# Substitutions in a nanobody designed against a bacterial DUF1330 protein

The target is a bacterial DUF1330 domain-containing protein.

Target sequence: MAAYVIGIVRIRDPERYMQEYVPLSGPSVEQYGGRFLARGGAHEVLEGDLGADRVVIIEFDDVEAAQRWWSSPEYEAAKAKRRGASEANFFLVEGVSKLG

Starting nanobody, numbered sequentially along the chain: QVQLVESGGRLVQTGGSLRLSCAASGDIRNIELIGWFRQAPGKEREFVAAIQWNQPITYYADSVAGRFTISRDNAKNTVALQMNSLKPEDTAIYYCAALDFPGPSRDKFYWGQGTQVTVSS

Backbone model:
């Protein structure tokens, strides 16, 4: 079953985020088989209070693939660059099963 | 490819105002963030202001907050920086910069040529 990593991000230091984090994080996702389904596109709060500037949704083939990316050396290097540059909540959600 | 062209830099007196403009052209469909950086002589380049391309979310460095305003004209594909209450420490080369997201391995940061702003005492 597919798995989804969802990032709810508030950017504090746009320079470090854009110049240091993004160049490392983007390639790391692709390297580990992830696909961006949403990558900071326009978002609208339909109910509640999101409190974020940017929403990211990444699809992986399964939970294990997402976990390998999250703990990978490549993403760990990127994660170090966003520390202090953003406040973020990331979580992993297993998708629904399709019988086919 | 994205091309960025700045204009509007000149000499102004302390307390004055100036408006910089940046025109974006080329394949701009995937720009997420566009803004301004500056570099004073002998100093590292620093962030000034940015705006999301598709949403009215703006970012400002603490040193310019309340004095500078970034805005976007999507019909003309331009981004402007209105600089008010200028100080000598605002003297720098101002660069337009854009973050382009055509795909994860092709993400690229584009820079303009820079425009000189000089604030006299």
């Amino acid at each position: 079953m597919a798995a989804y990593v969802i990032g709810i991000v508030r950017i504090r230091d746009p320079e470090r985020y854009m110049q240091e984090y993004v160049p490392l994080s983007g390639p790391s996702v692709e390297q580990y088989g992830g696909r961006f389904l949403a990558r900071g596109g326009a978002h609208e709060v339909l109910e509640g209070d999101l409190g974020a500037d940017r929403v990211v949704i990444i699809e992986f083939d399964d939970v294990e693939a997402a976990q390998r990316w999250w703990s990978s050396p490549e993403y760990e290097a990127a994660k170090a660059k966003r520390r202090g540059a953003s406040e973020a909540n990331f979580f992993l959600v297993e998708g629904v099963s399709k019988l086919g | 490819q994205v091309q960025l062209v700045e204009s509007g830099g000149r000499l102004v007196q302390t307390g004055g105002s100036l408006r910089l403009s940046c025109a974006a052209s080329g394949d701009i469909r995937n720009i997420e963030l566009i803004g301004w950086f500056r570099q004073a002589p002998g100093k590292e380049r620093e962030f000034v202001a940015a705006i999301q391309w598709n949403q009215p979310i703006t970012y400002y460095a603490d040193s310019v907050a309340g004095r500078f305003t970034i805005s976007r004209d999507n019909a003309k594909n331009t981004v402007a920086l209105q600089m008010n209450s200028l100080k000598p420490e605002d003297t720098a080369i101002y660069y337009c910069a854009a973050l382009d997201f055509p795909g994860p391995s092709r993400d690229k940061f584009y820079w303009g040529q820079g425009t000189q702003v000089t604030v006299s005492s």

All structures and binding outcomes here are computed predictions rather than measurements.

## 1. L33I, Y59V, F101P and S105N

Looking at L33I, Y59V, F101P and S105N together, the predicted binding verdict is unfavorable. In the starting binder, L33 in CDR1 rests against target M18, and Y59 in CDR2 against target I11 and P14. In CDR3, F101 meets target V22 and R39, while S105 only grazes target E30.

The variant cannot be placed reliably on the target. Losing two aromatic rings may remove too much packing surface, but no single substitution can be blamed. The starting binder remains the working design.

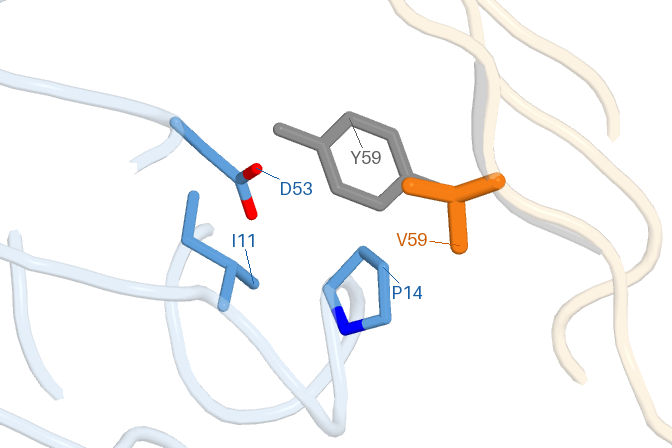
Y59V near target I11, P14 and D53, with the variant laid onto the earlier pose, the old side chain in gray, the new one in orange and target residues in blue. Dashes in these pictures mark polar contacts in a single prediction; the discussion ignores those that don't recur across predictions.

## 2. S105Y

With S105Y, the binder is predicted to bind the target more tightly. Where serine hardly reached target E30, tyrosine lies against V29, E30 and F36 and hydrogen-bonds to the backbone of G34. Its broad ring and polar tip seem well suited to this junction of helix, loop and strand.

Neighboring contacts shift too. Binder P104 trades its packing against target G26 and F36 for a backbone hydrogen bond to R39. Binder R106 gains a salt bridge with target E30, while binder D107 loses its salt bridge with target R39 and settles against V22. This variant becomes the working design.

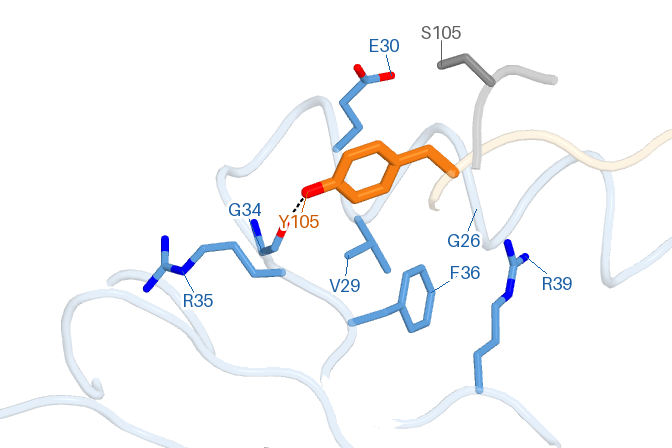
S105Y among target G26, V29, E30, G34 and F36, with the old binder laid onto the new pose.

## 3. D107S

Swapping in D107S is expected to leave the nanobody a stronger binder. The aspartate in CDR3, now without its salt bridge, sits against V22 and P23 on a target helix. Serine only brushes them. Holding a charge against nonpolar side chains costs it favorable contact with water, so a small neutral residue may relieve that penalty. S107 joins the working design.

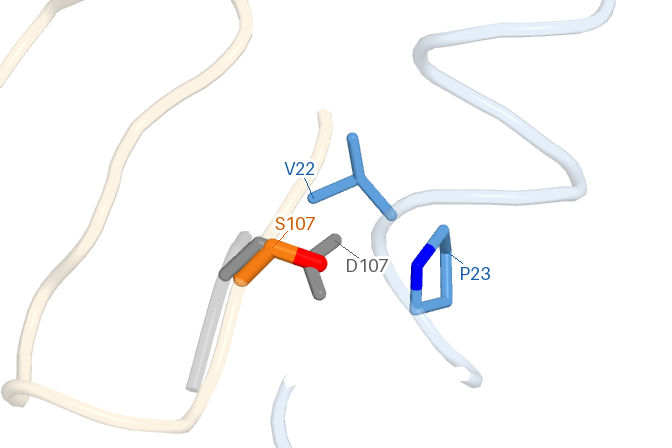
D107S beside target V22 and P23.

## 4. Y59G

The Y59G variant is predicted to bind far worse. In the working design, the tyrosine touches target I11, P14 and D53. Glycine has no side chain to cover them and also loosens the backbone, either of which could explain why no dependable pose emerges. Y59 stays.

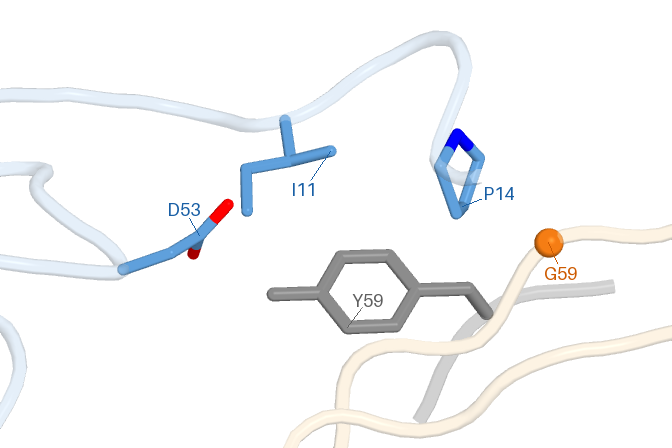
Y59G near target I11, P14 and D53.

## 5. Y105D

Looking at Y105D, the computed verdict is strongly unfavorable. The tyrosine's contacts with target V29, E30, F36 and the G34 backbone give way to an uncertain pose. Aspartate lacks the ring and would bring a negative charge near target E30, and both changes may hurt. The working design keeps Y105.

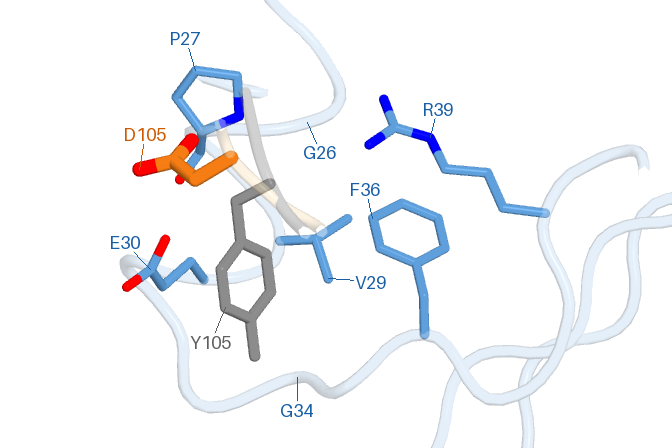
Y105D near target V29, E30, G34 and F36.

## 6. Y105K

With Y105K, the binder is expected to bind much less tightly. Lysine could in principle pair with target E30, yet the model again finds no convincing placement. Since both charges fare badly, repulsion from E30 cannot be the whole explanation. More likely, the patch around target V29 and F36 prefers a flat, uncharged ring. Y105 is retained.

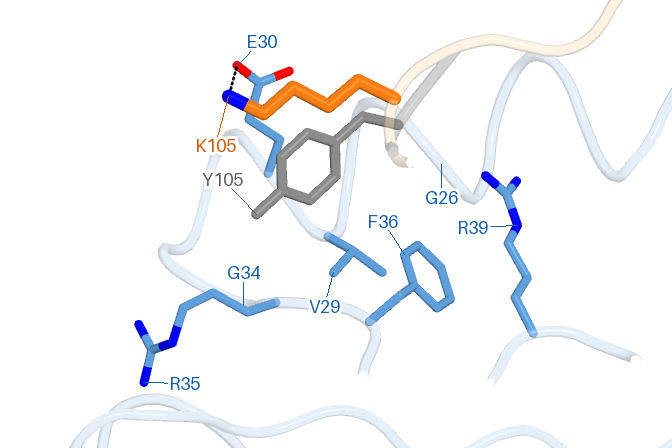
Y105K near target V29, E30, G34 and F36.

## 7. S107I

Swapping in S107I is predicted to make a much weaker binder. Isoleucine presses against target V22 and P23, which serine only skims, but neighboring binder R106 loses contact with target P27. A hydrophobic residue looks natural here, yet its bulk may nudge the loop off its preferred path. The working design keeps serine.

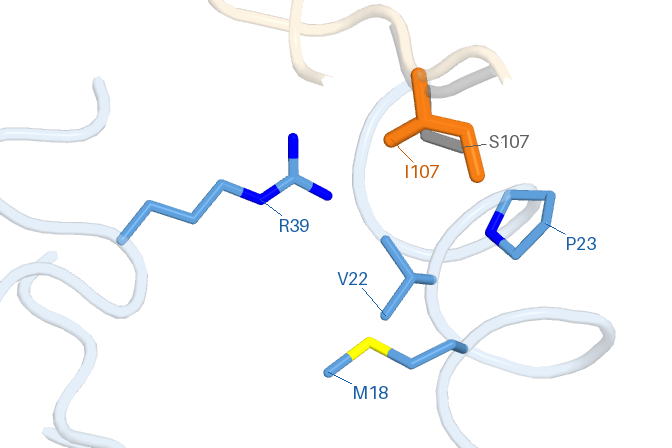
S107I near target M18, V22, P23 and R39.

## 8. P104Y

The P104Y variant binds worse in the prediction. Both residues make the same backbone hydrogen bond from CDR3 to target R39, and the aromatic ring finds no steady partner. The contacts do not explain the decline, though proline's restricted backbone may help shape this loop. P104 stays.

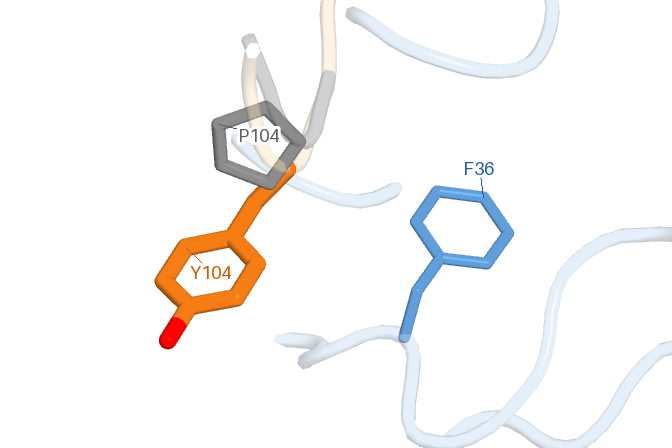
P104Y near target F36.

## 9. N54S

Looking at N54S, the modelled verdict is unfavorable. Binder N54, in CDR2, makes glancing contact with A42 in a target loop. Serine touches G41 as well as A42, but just as lightly. So small a difference offers no clear reason for the result, and the working design keeps asparagine.

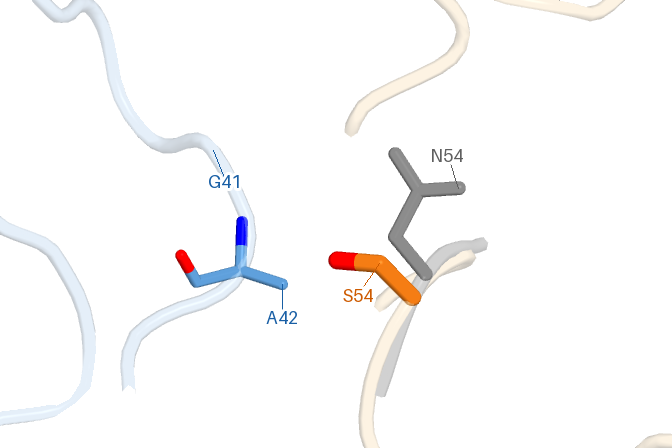
N54S beside target G41 and A42.

## 10. S107L

With S107L, the binder is predicted to bind far less tightly. Serine's light touch on target V22 and P23 is replaced by a pose too uncertain to interpret. Leucine branches farther from the backbone than isoleucine does, so the trouble at this position seems to go beyond one side-chain shape. S107 remains.

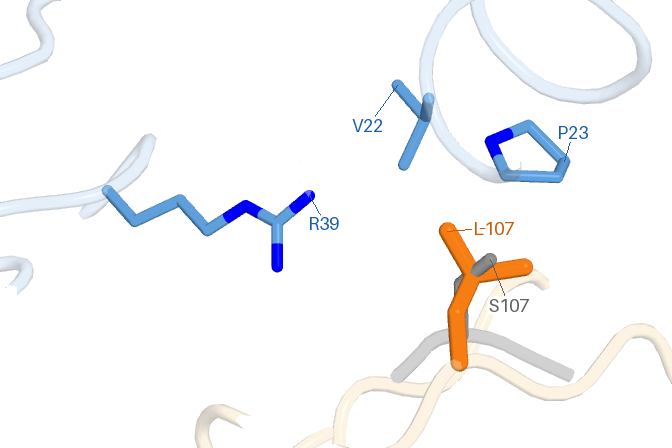
S107L near target V22, P23 and R39, with the variant laid onto the earlier pose.

## 11. P104D

Swapping in P104D is expected to leave a much weaker binder. The proline form holds a backbone hydrogen bond to target R39, whereas the aspartate form has no trustworthy pose. In this working design, a freer backbone and a new charge may together unsettle CDR3. The substitution is set aside.

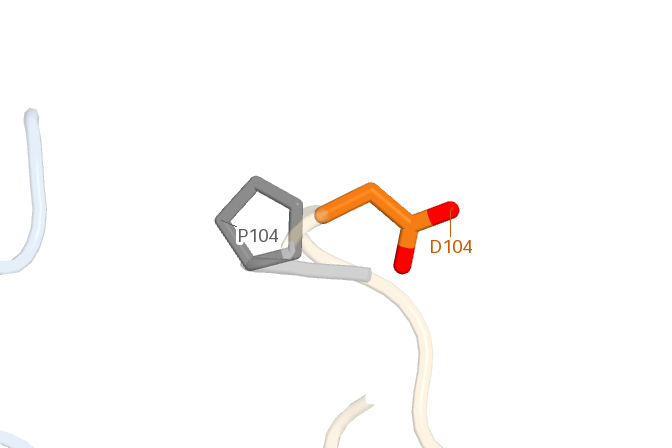
P104D, with no target residue close enough to be drawn.

## 12. Y59F

The Y59F variant is computed to bind worse. Phenylalanine keeps the contacts with target I11, P14 and D53, and unlike glycine it preserves a credible pose. The ring therefore seems to do much of the work. The missing hydroxyl may matter as a polar partner near target D53, although the working design shows no steady hydrogen bond there. Y59 is kept.

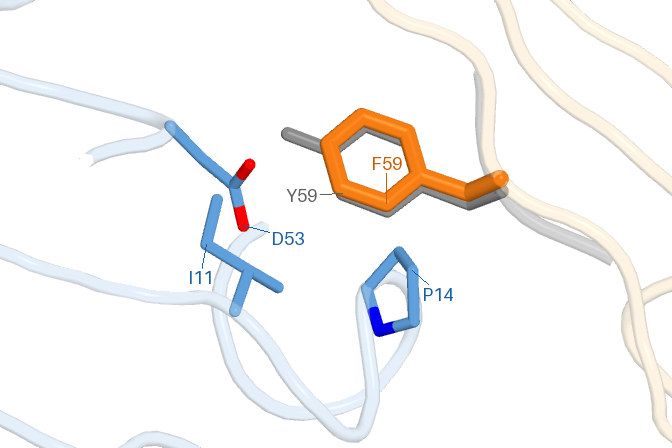
Y59F against target I11, P14 and D53.

## 13. S107Y

Looking at S107Y, the predicted verdict is unfavorable. Tyrosine makes fuller contact with target V22 and P23 than serine does, and binder Y59 gains a hydrogen bond to target D53. As with isoleucine, however, binder R106 loses target P27.

Tyrosine is less damaging than isoleucine or leucine, so size alone does not set the penalty. Still, every larger residue tried here trails serine, which stays in the working design.

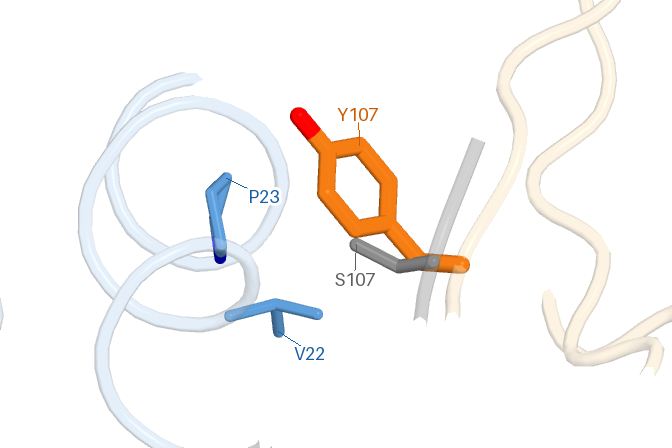
S107Y beside target V22 and P23.

## 14. E32L, F101Y, Y105S and R106V

With E32L, F101Y, Y105S and R106V together, the binder is expected to bind much less tightly. In the working design, E32 in CDR1 touches target G40 and forms a salt bridge with target R54. Binder R106 rests on target P27 and pairs with E30.

The variant removes both binder charges and the Y105 ring, and adds a hydroxyl to F101 beside target V22 and R39. No reliable complex results. Only the return to serine at 105 has separate evidence against it, and the working design is unchanged.

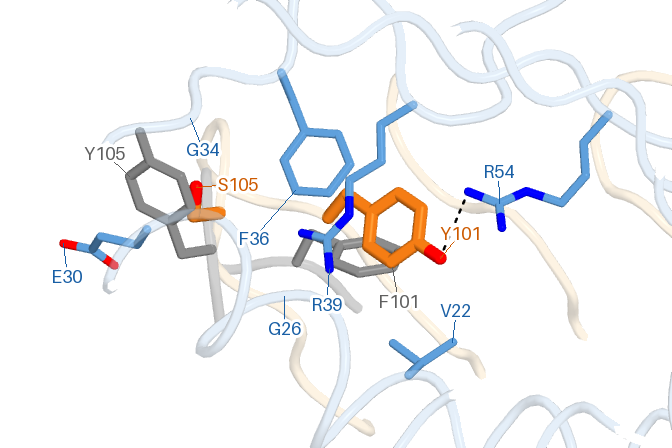
Y105S and F101Y near target V22, G26, E30, F36 and R39.

## 15. P104S

Swapping in P104S leaves a weaker binder, according to the model. The backbone hydrogen bond to target R39 survives, and binder Y105 even gains packing against target G34. Since small serine and large tyrosine both fall short, lost proline rigidity is a likelier cause than crowding. P104 is retained.

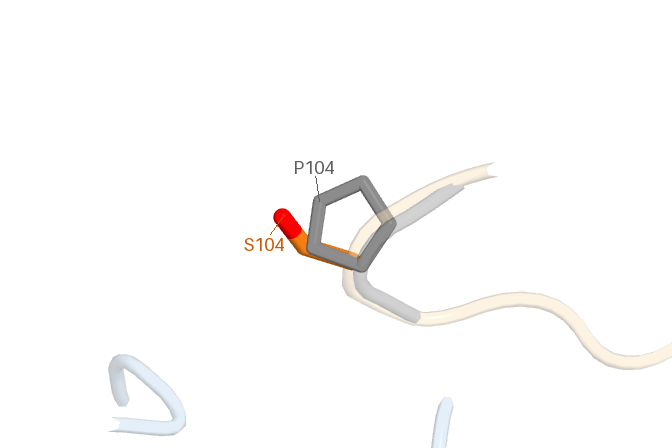
P104S, with no target residue near enough to be shown.

## 16. P104E

The P104E variant is predicted to bind worse. Glutamate preserves the backbone hydrogen bond to target R39 but makes no salt bridge with it or with nearby R35. It apparently offers nothing to offset the loss of proline, so the working design stands.

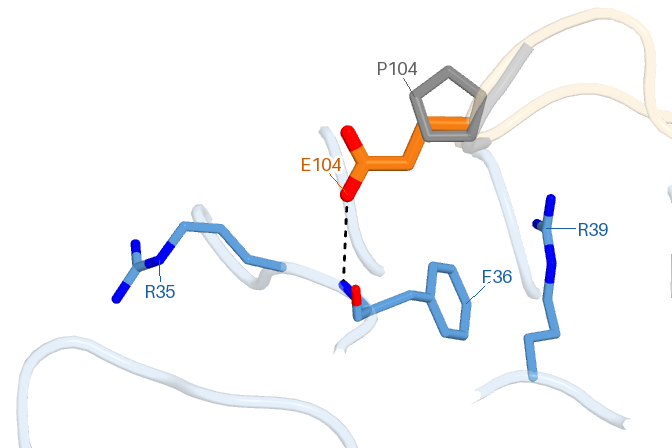
P104E near target R35, F36 and R39.

## 17. L33F

Looking at L33F, the computed verdict is favorable. Leucine in CDR1 touches only target M18, while phenylalanine spans M18 on the helix and I11 on a strand. The binder's framework residue F37 also gains contact with target Q19, and its CDR3 residue L99 with target V22. The larger ring probably fills this hydrophobic patch more completely and helps seat the surrounding surface. F33 enters the working design.

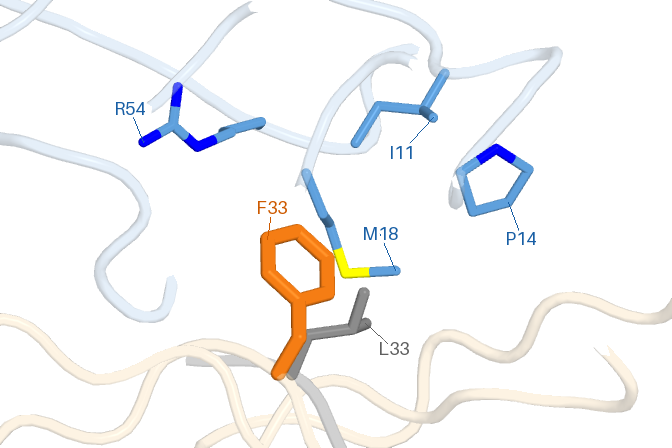
L33F near target I11, P14, M18 and R54.

## 18. E32D, I34M, Q55A and P104D

With E32D, I34M, Q55A and P104D together, the binder is predicted to bind more tightly. Binder E32 touched target G40 and paired with R54, whereas the shorter D32 forms salt bridges with both R39 and R54. Position 34 in CDR1 has no steady target contact before or after. In CDR2, A55 keeps the contact with target A42 but gives up glutamine's hydrogen bonds to H43. D104 loses the backbone bond to target R39 and only grazes E30.

Elsewhere, binder F33 extends to target Y17 and R54, and binder Q52 gains a hydrogen bond to R54. Binder F37 loses target Q19, and binder Y105 loses its bond to the target G34 backbone.

The acid shared between the arginines is a plausible source of the gain, but no variant isolates it. P104D fared very badly alone, so its effect may depend on its surroundings, or the other changes may outweigh it. All four substitutions are carried forward.

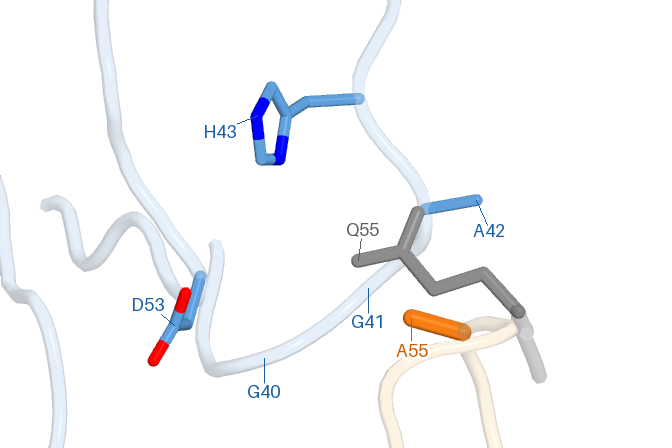
Q55A near target G40, G41, A42, H43 and D53.

## What the target asks of a binder

The best design overall carries E32D, L33F, I34M, Q55A, P104D, S105Y and D107S. Its modelled interface is confident, and it is predicted to bind far better than the starting nanobody.

Final sequence: QVQLVESGGRLVQTGGSLRLSCAASGDIRNIDFMGWFRQAPGKEREFVAAIQWNAPITYYADSVAGRFTISRDNAKNTVALQMNSLKPEDTAIYYCAALDFPGDYRSKFYWGQGTQVTVSS

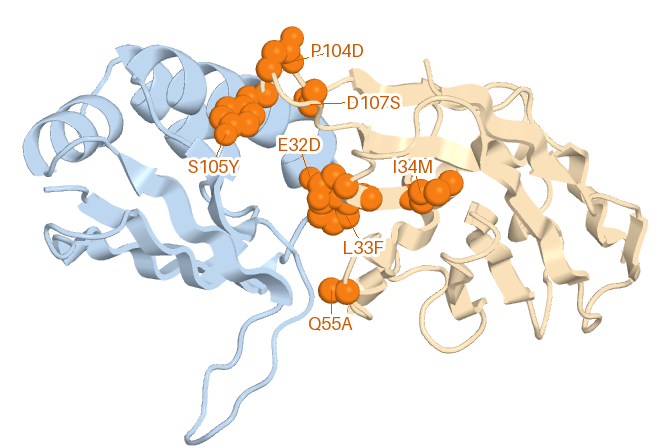
The final complex, with the target in pale blue, the binder in pale orange and side chains that differ from the start as orange spheres.

The predictions favor aromatic side chains at the main packing sites. Binder F33 covers target I11, Y17 and M18, and binder Y59 meets target I11 and P14 while hydrogen-bonding to D53 in the final model. Binder Y105 spreads over target V29, E30 and F36, with its hydrogen bond now going to the F36 backbone. Binder F101 lies against target V22, G26, F36 and R39, though it is never varied alone.

Binder F37, F47, L99 and F109, all unchanged, supply further packing along the target's helical surface from P14 to V22. Near target R39 and R54, the best model places an acid at binder position 32, with binder Q52 as another polar partner for R54.

The predictions also favor a small neutral residue at 107, where extra hydrophobic contact does not pay. They argue against charge at 105 and against removing either the ring or the hydroxyl at 59. Proline outperforms every single replacement tried at 104, so the final aspartate there is supported only in combination with the substitutions that accompany it.